User: The target is the bacterial UPF0102 protein SapgrDRAFT_0318: MAKHHKIGILGEKMALEYLLKQGYQLKAKNWRYGRAEIDLVVFKENILVFVEVKTRKNAAFGPPELAVTQKKQQLLFEAAAAYMHAENYEEEIRFDVIAIQLSAHEAIKHFEDAFFPIWDGNTN

The starting antibody Fv, numbered sequentially along each chain: VH: EVHLVESGGGLVQPGRSLRLSCAASGFTFSDYIMHWVRQAPGKGLEWVSDIKRKGDSTGYADSVKGRFTVSRDNAKNSLYLQMNSLRGEDTAIYYCAKSLLGIGGFHTRIMDVWGQGTTVTVSS VL: DIQMTQSPILLSASVGDRVTITCRASQSIRNRLNWYQQRTNGSPRLLIYAASILQSGVPSRFSGSGSGTDFTLTINSLQPDDEADYYCQQSVGSDPLTFGAGTRLEIK

In silico complex, binder last:
Amino acid sequence: MAKHHKIGILGEKMALEYLLKQGYQLKAKNWRYGRAEIDLVVFKENILVFVEVKTRKNAAFGPPELAVTQKKQQLLFEAAAAYMHAENYEEEIRFDVIAIQLSAHEAIKHFEDAFFPIWDGNTN
Amino acid sequence: EVHLVESGGGLVQPGRSLRLSCAASGFTFSDYIMHWVRQAPGKGLEWVSDIKRKGDSTGYADSVKGRFTVSRDNAKNSLYLQMNSLRGEDTAIYYCAKSLLGIGGFHTRIMDVWGQGTTVTVSS
Amino acid sequence: DIQMTQSPILLSASVGDRVTITCRASQSIRNRLNWYQQRTNGSPRLLIYAASILQSGVPSRFSGSGSGTDFTLTINSLQPDDEADYYCQQSVGSDPLTFGAGTRLEIK
């Protein structure tokens, strides 16, 4: 198992514990659809939340490292749509980022509504 | 190309009924949520109703609830609005509109394609 | 219901001008705000969704900004074909959809 995979698993565990403490209900972990994976799917106050967890061992995050690329946003949206279809969920959703710095005492930053997946209707 | 064409408007007396149709083409109609939006003469836009992909869930503005019924026939690529007990304040251009996406919560409430509208006049 | 307050009601400007139209929601709608254009005798046309995302085929001189309750549509380098009514609309989940009352943009 690669060292980055183990760091990511720890980060996801920390993110889940944080979200549970904040009153979120866990709906799924590592939801996969095609080439995409959503790290955590949680629910609170009638909003289904799809969470991308970003983990670093030592360095603080800068703004570019917190961004989710357009390509990844599209993949995450496709996986989210598959989840919503499978669970017959048609209400409000949100995409969040949780940034975790493992070496910091207060390691967790939660960015609610961090991106809105783009739909480009110009393609076929 | 995506097209929506409304029909069925006309002049009717108060208390009578009218049925509007919207013919859809150029997209997979059954994958999208559909909306009715109206515009009274010289006024702004007012949302009237929506209907989910399978036709099993509908929403209405308070001003029309109990009098109007939205339905769809996915085999015919058609959306309908049955308008009963018509009032003078129902006088408007009625537009049908397609959601940006058929799933994704807020994406279903973004109307990316609109028809040309059909005019309903309710007058004694 | 979420009320959408739009200003100004009427705006007059010249070709080439930069104009702004504002929209205020009665409660936070995060970024669930869309902008539509309606030319005289025309149907509404989606310009911007999610506060700032340009719809496909819309010129880059249109831009949107804001979050929470306060939103702005900006048109840079106004063109004659931009003469229209403009509407904001909230798209928050379970609430009924609501539009602003509209802004008429006139070209001098």
């Amino acid at each position: 198992m690669a060292k980055h995979h183990k760091i990511g698993i720890l980060g996801e565990k920390m993110a889940l514990e944080y979200l549970l403490k904040q009153g979120y209900q866990l709906k799924a972990k590592n939801w996969r659809y095609g080439r995409a994976e959503i790290d955590l799917v949680v629910f609170k106050e009638n909003i289904l939340v799809f969470v991308e967890v970003k983990t670093r061992k030592n360095a603080a995050f800068g703004p570019p490292e917190l961004a989710v690329t357009q390509k990844k946003q599209q993949l995450l949206f496709e996986a989210a749509a598959a989840y919503m279809h499978a669970e017959n969920y048609e209400e409000e959703i949100r995409f969040d980022v949780i940034a975790i710095q493992l070496s910091a005492h207060e390691a967790i930053k939660h960015f609610e509504d961090a991106f809105f997946p783009i739909w480009d209707g110009n393609t076929n | 190309e995506v097209h929506l064409v409304e029909s069925g408007g006309g002049l009717v007396q108060p208390g009578r009924s009218l049925r509007l149709s919207c013919a859809a083409s150029g997209f997979t109609f059954s994958d999208y949520i559909m909306h009715w939006v109206r515009q009274a003469p010289g006024k702004g836009l007012e949302w009237v109703s929506d209907i989910k992909r399978k036709g099993d869930s509908t929403g209405y503005a308070d001003s029309v609830k109990g009098r109007f019924t939205v339905s769809r026939d996915n085999a015919k690529n058609s959306l309908y609005l049955q308008m009963n007990s018509l009032r003078g304040e129902d006088t408007a251009i009625y537009y049908c509109a397609k959601s940006l996406l058929g799933i994704g919560g807020f994406h279903t409430r973004i109307m990316d394609v609109w028809g040309q509208g059909t005019t309903v006049t309710v007058s004694s | 219901d979420i009320q959408m307050t739009q200003s100004p009601i009427l705006l007059s400007a010249s070709v080439g001008d930069r104009v702004t139209i504002t929209c205020r929601a009665s409660q936070s709608i995060r970024n669930r705000l869309n902008w539509y254009q309606q030319r005289t005798n025309g149907s509404p046309r989606l310009l911007i969704y999610a506060a700032s995302i340009l719809q496909s085929g819309v010129p880059s001189r249109f831009s949107g900004s804001g979050s929470g309750t306060d939103f702005t549509l900006t048109i840079n380098s106004l063109q004659p074909d931009d003469e229209a009514d403009y509407y904001c609309q909230q798209s928050v989940g379970s609430d009924p959809l609501t539009f602003g009352a509209g802004t008429r943009l006139e070209i001098k």

Expert: All structures and binding effects here come from computer prediction, not laboratory measurement.

User: What does changing light-chain aspartate 95 to threonine do? This CDR-L3 residue has no steady target contact.

Expert: The prediction is essentially unchanged. Threonine makes no lasting contact either, so the starting design stays.

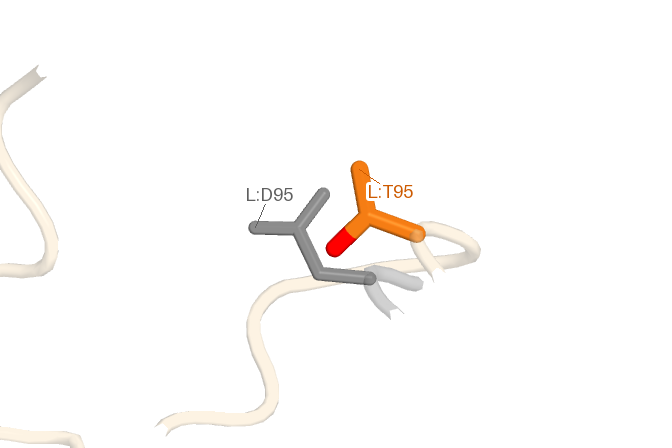
Light-chain aspartate 95 to threonine, with old side chain gray, new orange, and no target residue (otherwise blue) within range. In every panel, a dashed line is a polar contact in that particular model; the text follows the consensus of the predictions, so the two can differ.

User: What about heavy-chain histidine 107 to aspartate with light-chain arginine 30 to tyrosine? In CDR-H3, His107 touches target Phe77 and Phe116 and hydrogen-bonds to Pro117's backbone. In CDR-L1, Arg30 forms salt bridges with target Glu92 and Asp113.

Expert: This mutant underperforms badly in silico and cannot be placed reliably. Putting acid among hydrophobic residues and removing a complementary positive charge could both contribute.

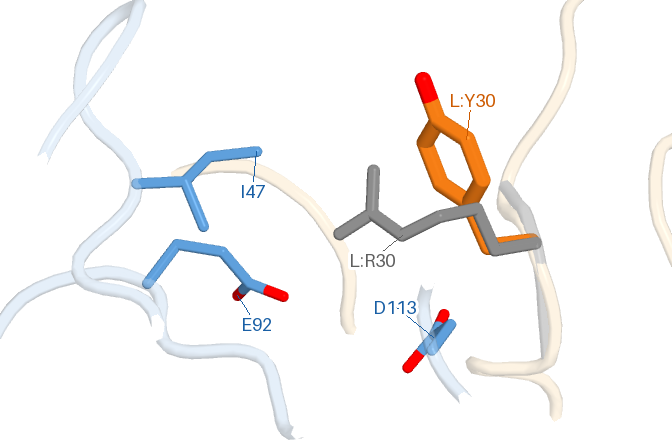
Light-chain arginine 30 to tyrosine, overlaid on the earlier pose, near target Glu92 and Asp113.

User: And heavy-chain phenylalanine 106 to serine? The ring rests against target Ile93 and Phe116.

Expert: That is a predicted gain, giving the best design so far. Ser106 hydrogen-bonds to target Glu92 through backbone and side chain. Heavy-chain Gly105 pairs with target Glu91's backbone, while heavy-chain His107 and Ile110 reach Ile93 and Phe116, respectively. A small polar residue probably lets the loop settle closer.

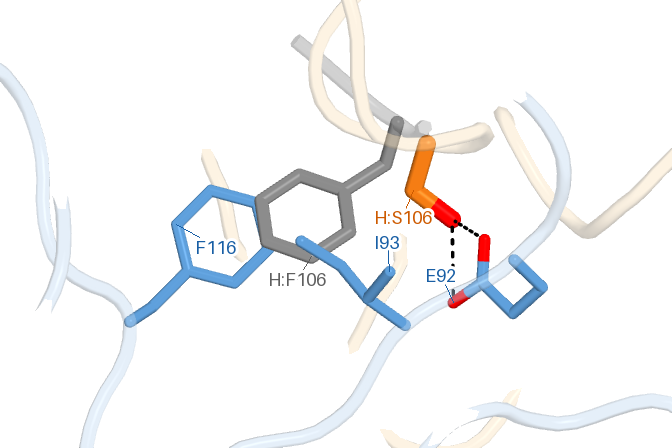
Heavy-chain phenylalanine 106 to serine, with target Glu92, Ile93 and Phe116.

User: Keeping Ser106, what about light-chain arginine 30 to asparagine and arginine 32 to leucine? Both pair with target Glu92 and Asp113; Arg32 also bonds to Ile93's backbone and touches Phe116.

Expert: The pair is expected to hurt severely, and no dependable pose emerges. The acidic patch probably needs positive partners.

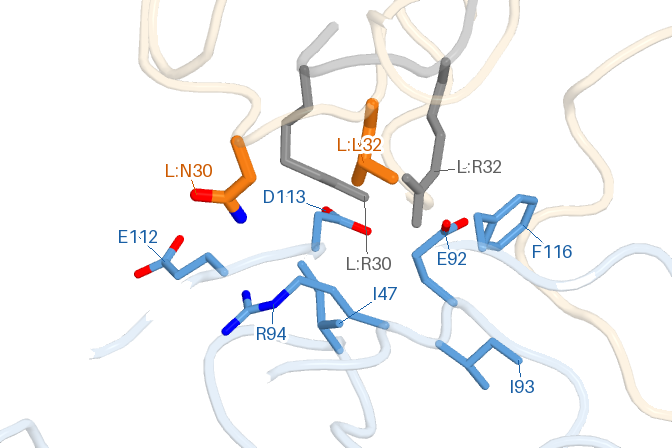
Light-chain arginine 30 to asparagine and arginine 32 to leucine, near target Glu92 and Asp113.

User: How about heavy-chain serine 106 to valine, at the Glu92 hydrogen bonds, plus light-chain serine 94 to phenylalanine, where there is no steady contact?

Expert: Together they bring a large predicted loss. Val106 meets target Phe116 and Phe94 meets target Asn46, but the bonds to Glu92 vanish. That may be the cost, though neither change is isolated.

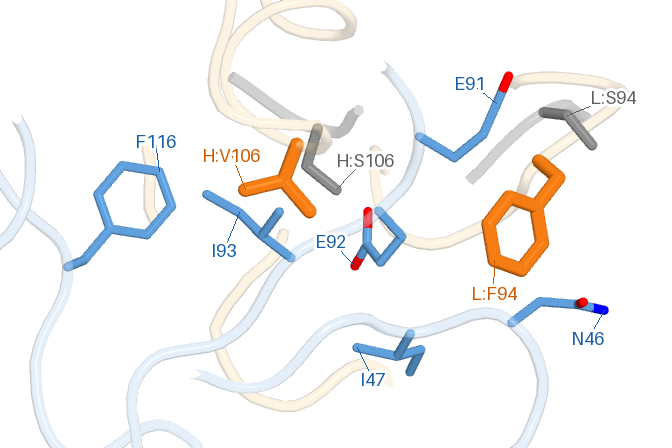
Heavy-chain serine 106 to valine and light-chain serine 94 to phenylalanine, with target Asn46, Glu92 and Phe116.

User: What if only light-chain arginine 32 changes, to tyrosine? It contacts target Glu92, Ile93, Asp113 and Phe116.

Expert: This is predicted to destabilize the complex greatly. Tyrosine keeps only the Phe116 contact, and heavy-chain His107 loses its bond to target Pro117. Packing apparently cannot replace arginine's charge and hydrogen bonding.

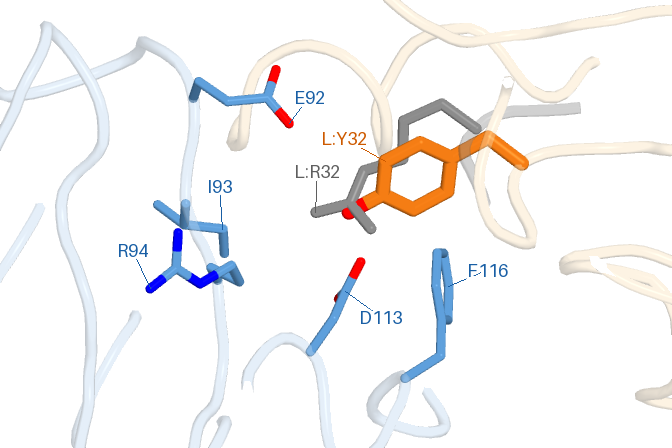
Light-chain arginine 32 to tyrosine, with target Glu92, Asp113 and Phe116.

User: Consider heavy-chain leucine 100 to phenylalanine with light-chain asparagine 31 to leucine. Leu100 touches target Ile118; Asn31 grazes target Asp113.

Expert: The mutant underperforms in silico. Leu31 still only grazes Asp113, Phe100 finds no steady partner, and light-chain Ile53 leaves target Phe116. The rigid ring may fit poorly, but either change could be responsible.

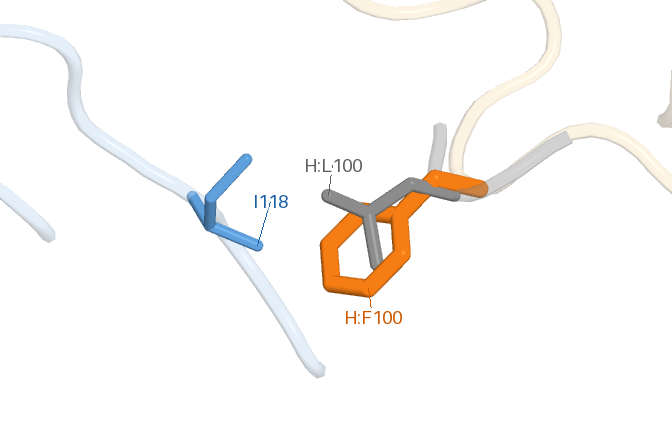
Heavy-chain leucine 100 to phenylalanine, beside target Ile118.

User: And heavy-chain leucine 100 to methionine, at that same Ile118 contact?

Expert: It comes out about level in silico, so leucine stays. Methionine preserves the contact, suggesting that another flexible hydrophobic chain serves equally well.

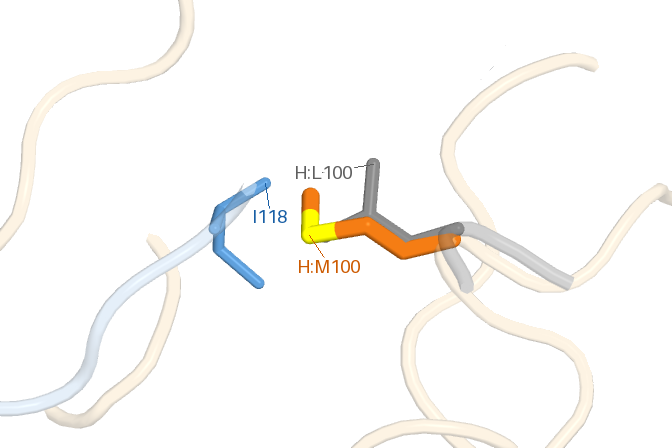
Heavy-chain leucine 100 to methionine, beside target Ile118.

User: What about heavy-chain histidine 107 to tyrosine with light-chain glycine 93 to proline? His107 contacts target Ile93, Phe116 and Pro117's backbone; Gly93 brushes target Glu92.

Expert: The combination is expected to help, and both changes enter the best design so far. Tyr107 lies against target Phe77, Ile93 and Phe116, and Pro93 against Glu92. The larger ring may fill the hydrophobic surface while proline stiffens CDR-L3; their contributions cannot be separated.

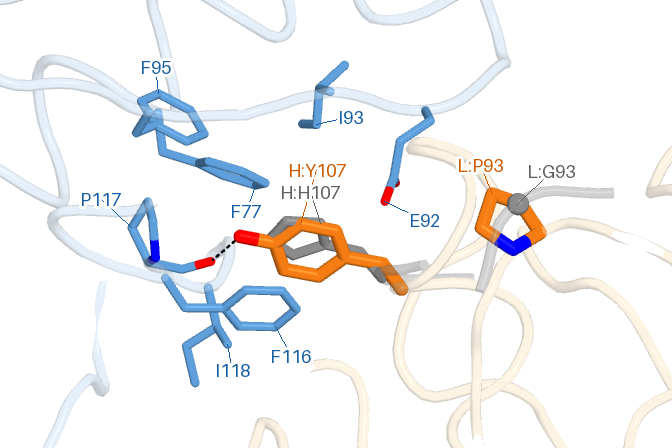
Heavy-chain histidine 107 to tyrosine and light-chain glycine 93 to proline, with target Phe77, Glu92, Ile93 and Phe116.

User: On that background, what does heavy-chain serine 106 to phenylalanine do? Serine still hydrogen-bonds to target Glu92.

Expert: A large predicted loss follows. Phenylalanine touches target Glu92 and Phe116 and keeps the backbone bond, but the side-chain bond goes, as does heavy-chain Gly105's bond to target Glu90. Bulk probably disturbs the loop.

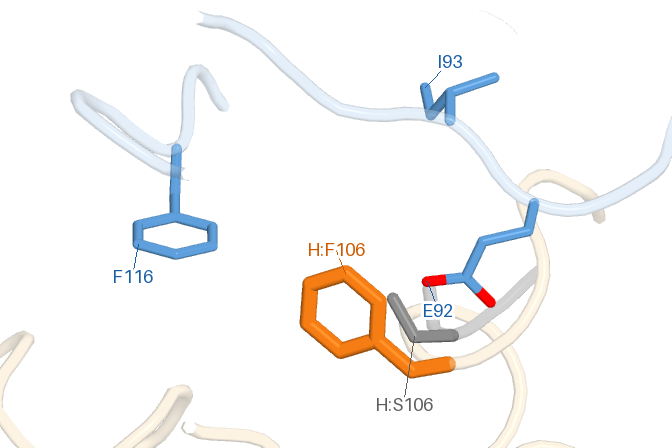
Heavy-chain serine 106 to phenylalanine, with target Glu92, Ile93 and Phe116.

User: Suppose heavy-chain serine 106 to phenylalanine comes with light-chain asparagine 31 to arginine? Ser106 bonds to target Glu92; Asn31 skims Asp113 and Phe116.

Expert: This also underperforms the best design so far in silico, though less sharply. Both new residues touch target Phe116, and heavy-chain Gly104 and Gly105 lose their bonds to target Glu90. A new salt bridge from heavy-chain Lys52 to Glu90 may partly compensate.

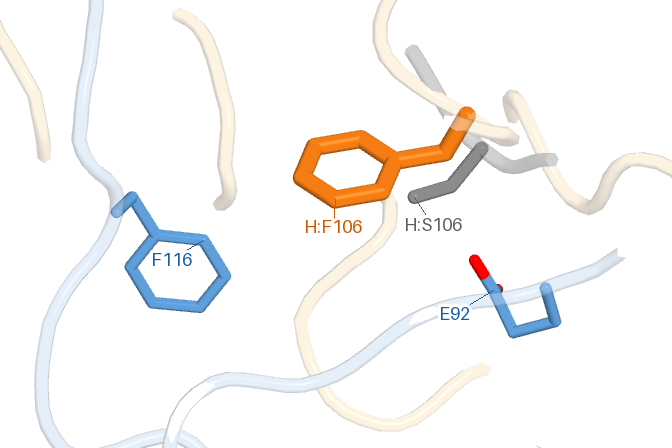
Heavy-chain serine 106 to phenylalanine, with target Glu92 and Phe116.

User: And heavy-chain serine 106 to threonine, facing target Glu92?

Expert: It is expected to hurt. Threonine keeps the backbone bond and touches target Phe116, but the side-chain bond and both glycine bonds to target Glu90 disappear. Even one extra methyl seems to crowd this position.

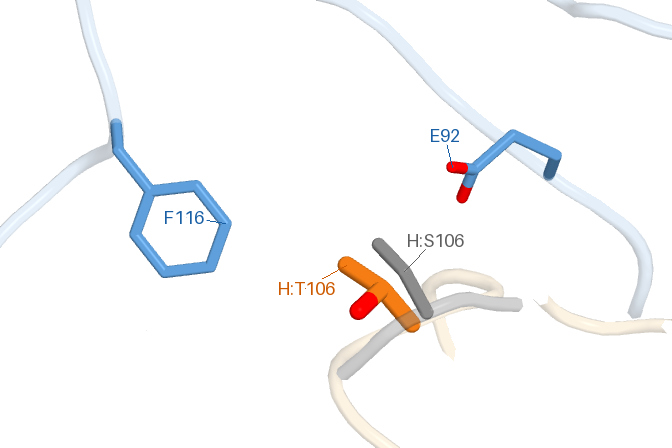
Heavy-chain serine 106 to threonine, with target Glu92 and Phe116.

User: What about light-chain isoleucine 53 to phenylalanine? This CDR-L2 residue leans on target Phe116.

Expert: There is no clear predicted gain or loss, so isoleucine remains. The ring adds target Phe115, while heavy-chain Gly105 loses its Glu90 bond, perhaps offsetting that.

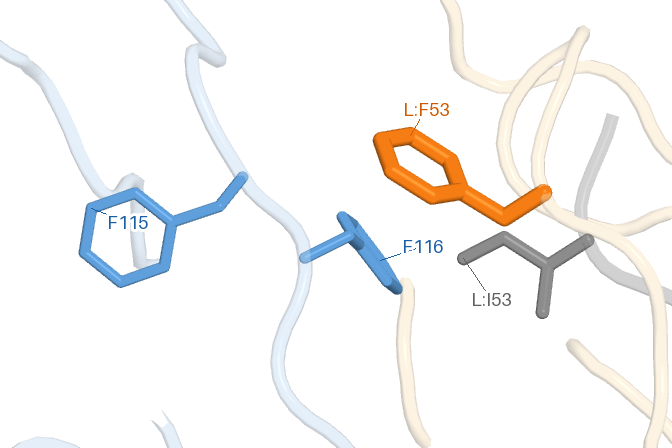
Light-chain isoleucine 53 to phenylalanine, with target Phe115 and Phe116.

User: And heavy-chain glycine 104 to leucine? Its backbone bonds to that of target Glu90.

Expert: The change is predicted to destabilize the complex strongly. Leucine reaches target Phe77, Ala81 and Met84, but the pose shifts, and heavy-chain Gly105 and Ser106 lose their bonds to Glu90 and Glu92. Glycine probably permits the close backbone approach.

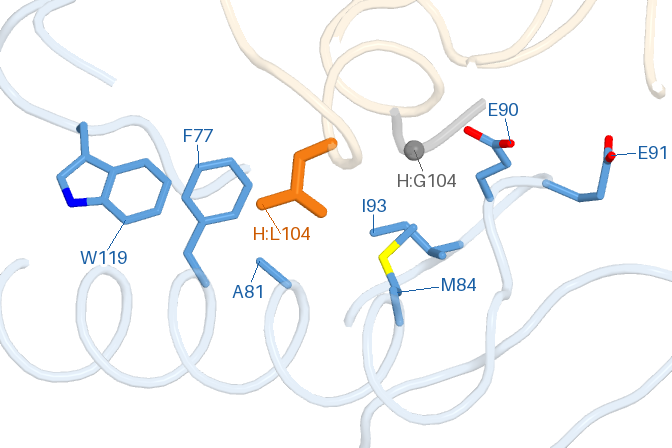
Heavy-chain glycine 104 to leucine, with target Phe77, Ala81, Met84 and Glu90.

User: How does heavy-chain tyrosine 107 to aspartate fare with light-chain valine 92 to glycine? Tyr107 covers target Phe77, Ile93 and Phe116; Val92 has no steady contact.

Expert: The pair underperforms by a wide margin in silico. The binder moves, Gly92 merely grazes target Glu92, and Asp107 retains only Phe116 while sitting near Glu92's negative charge. Repulsion and lost packing are plausible causes, although the glycine may contribute.

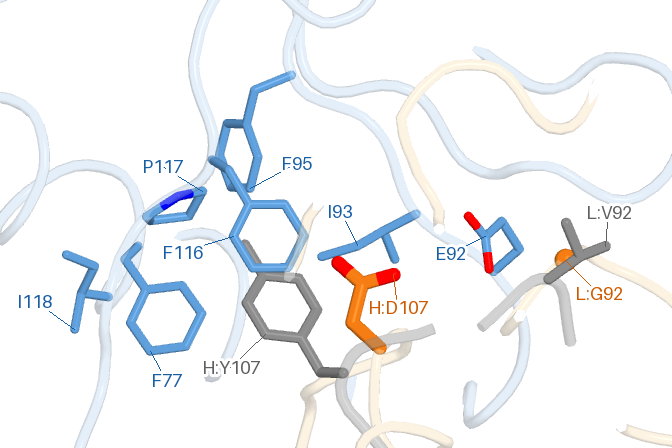
Heavy-chain tyrosine 107 to aspartate and light-chain valine 92 to glycine, with target Phe77, Glu92 and Phe116.

User: What about heavy-chain leucine 101 to tryptophan? Leu101 touches target Phe77 and Trp119.

Expert: This mutant outperforms in silico and becomes the best design so far. Tryptophan keeps both contacts and adds target Ala81 and Met84, while heavy-chain Leu100 and Tyr107 reach target Ile118. The broad ring likely covers the helix face better, outweighing a lost Gly105 bond to target Glu90.

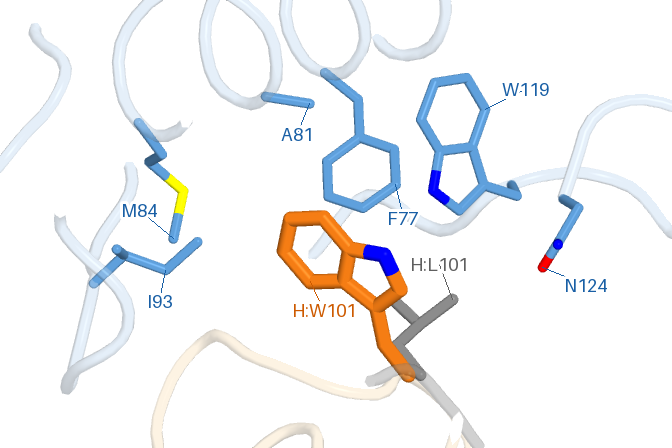
Heavy-chain leucine 101 to tryptophan, with target Phe77, Ala81, Met84 and Trp119.

User: And heavy-chain tryptophan 101 to leucine with light-chain asparagine 31 to arginine? Trp101 spans that hydrophobic patch; Asn31 now rests on target Asp113.

Expert: That is a predicted loss. Arg31 hydrogen-bonds to target Ala114's backbone, but Leu101 holds only Phe77. Reduced coverage is the likely cause, consistent with the previous mutant.

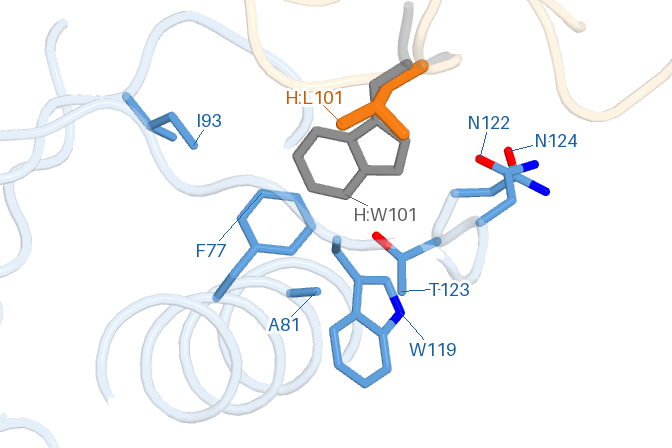
Heavy-chain tryptophan 101 to leucine, with target Phe77, Ala81 and Trp119.

User: Which design is best overall?

Expert: The one carrying heavy-chain Trp101, Ser106 and Tyr107 with light-chain Pro93. It far outperforms the start in silico, with a confidently modelled interface.

Its sequence is: VH: EVHLVESGGGLVQPGRSLRLSCAASGFTFSDYIMHWVRQAPGKGLEWVSDIKRKGDSTGYADSVKGRFTVSRDNAKNSLYLQMNSLRGEDTAIYYCAKSLWGIGGSYTRIMDVWGQGTTVTVSS VL: DIQMTQSPILLSASVGDRVTITCRASQSIRNRLNWYQQRTNGSPRLLIYAASILQSGVPSRFSGSGSGTDFTLTINSLQPDDEADYYCQQSVPSDPLTFGAGTRLEIK

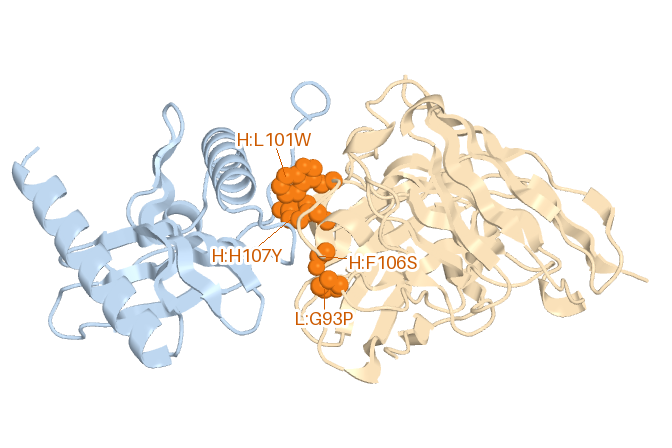
The final complex, with target pale blue, binder pale orange and changed side chains as orange spheres.

User: What does this target want from a binder?

Expert: The predictions favor large aromatics on its hydrophobic surface: heavy-chain Trp101 over target Phe77, Ala81, Met84 and Trp119, and heavy-chain Tyr107 against Phe77, Ile93 and Phe116 through Ile118. Leucine or methionine suits heavy-chain position 100.

Along target Glu90 through Glu92, they favor a slim, hydrogen-bonding loop of heavy-chain Gly104, Gly105 and Ser106. Positive charges complement the acids: light-chain Arg30 and Arg32 at target Glu92 and Asp113, and heavy-chain Lys52 and Arg53 at Glu91 and Glu90.

They disfavor removing light-chain Arg32, enlarging heavy-chain residues 104 or 106, and, judging from paired changes, placing an acid at heavy-chain position 107.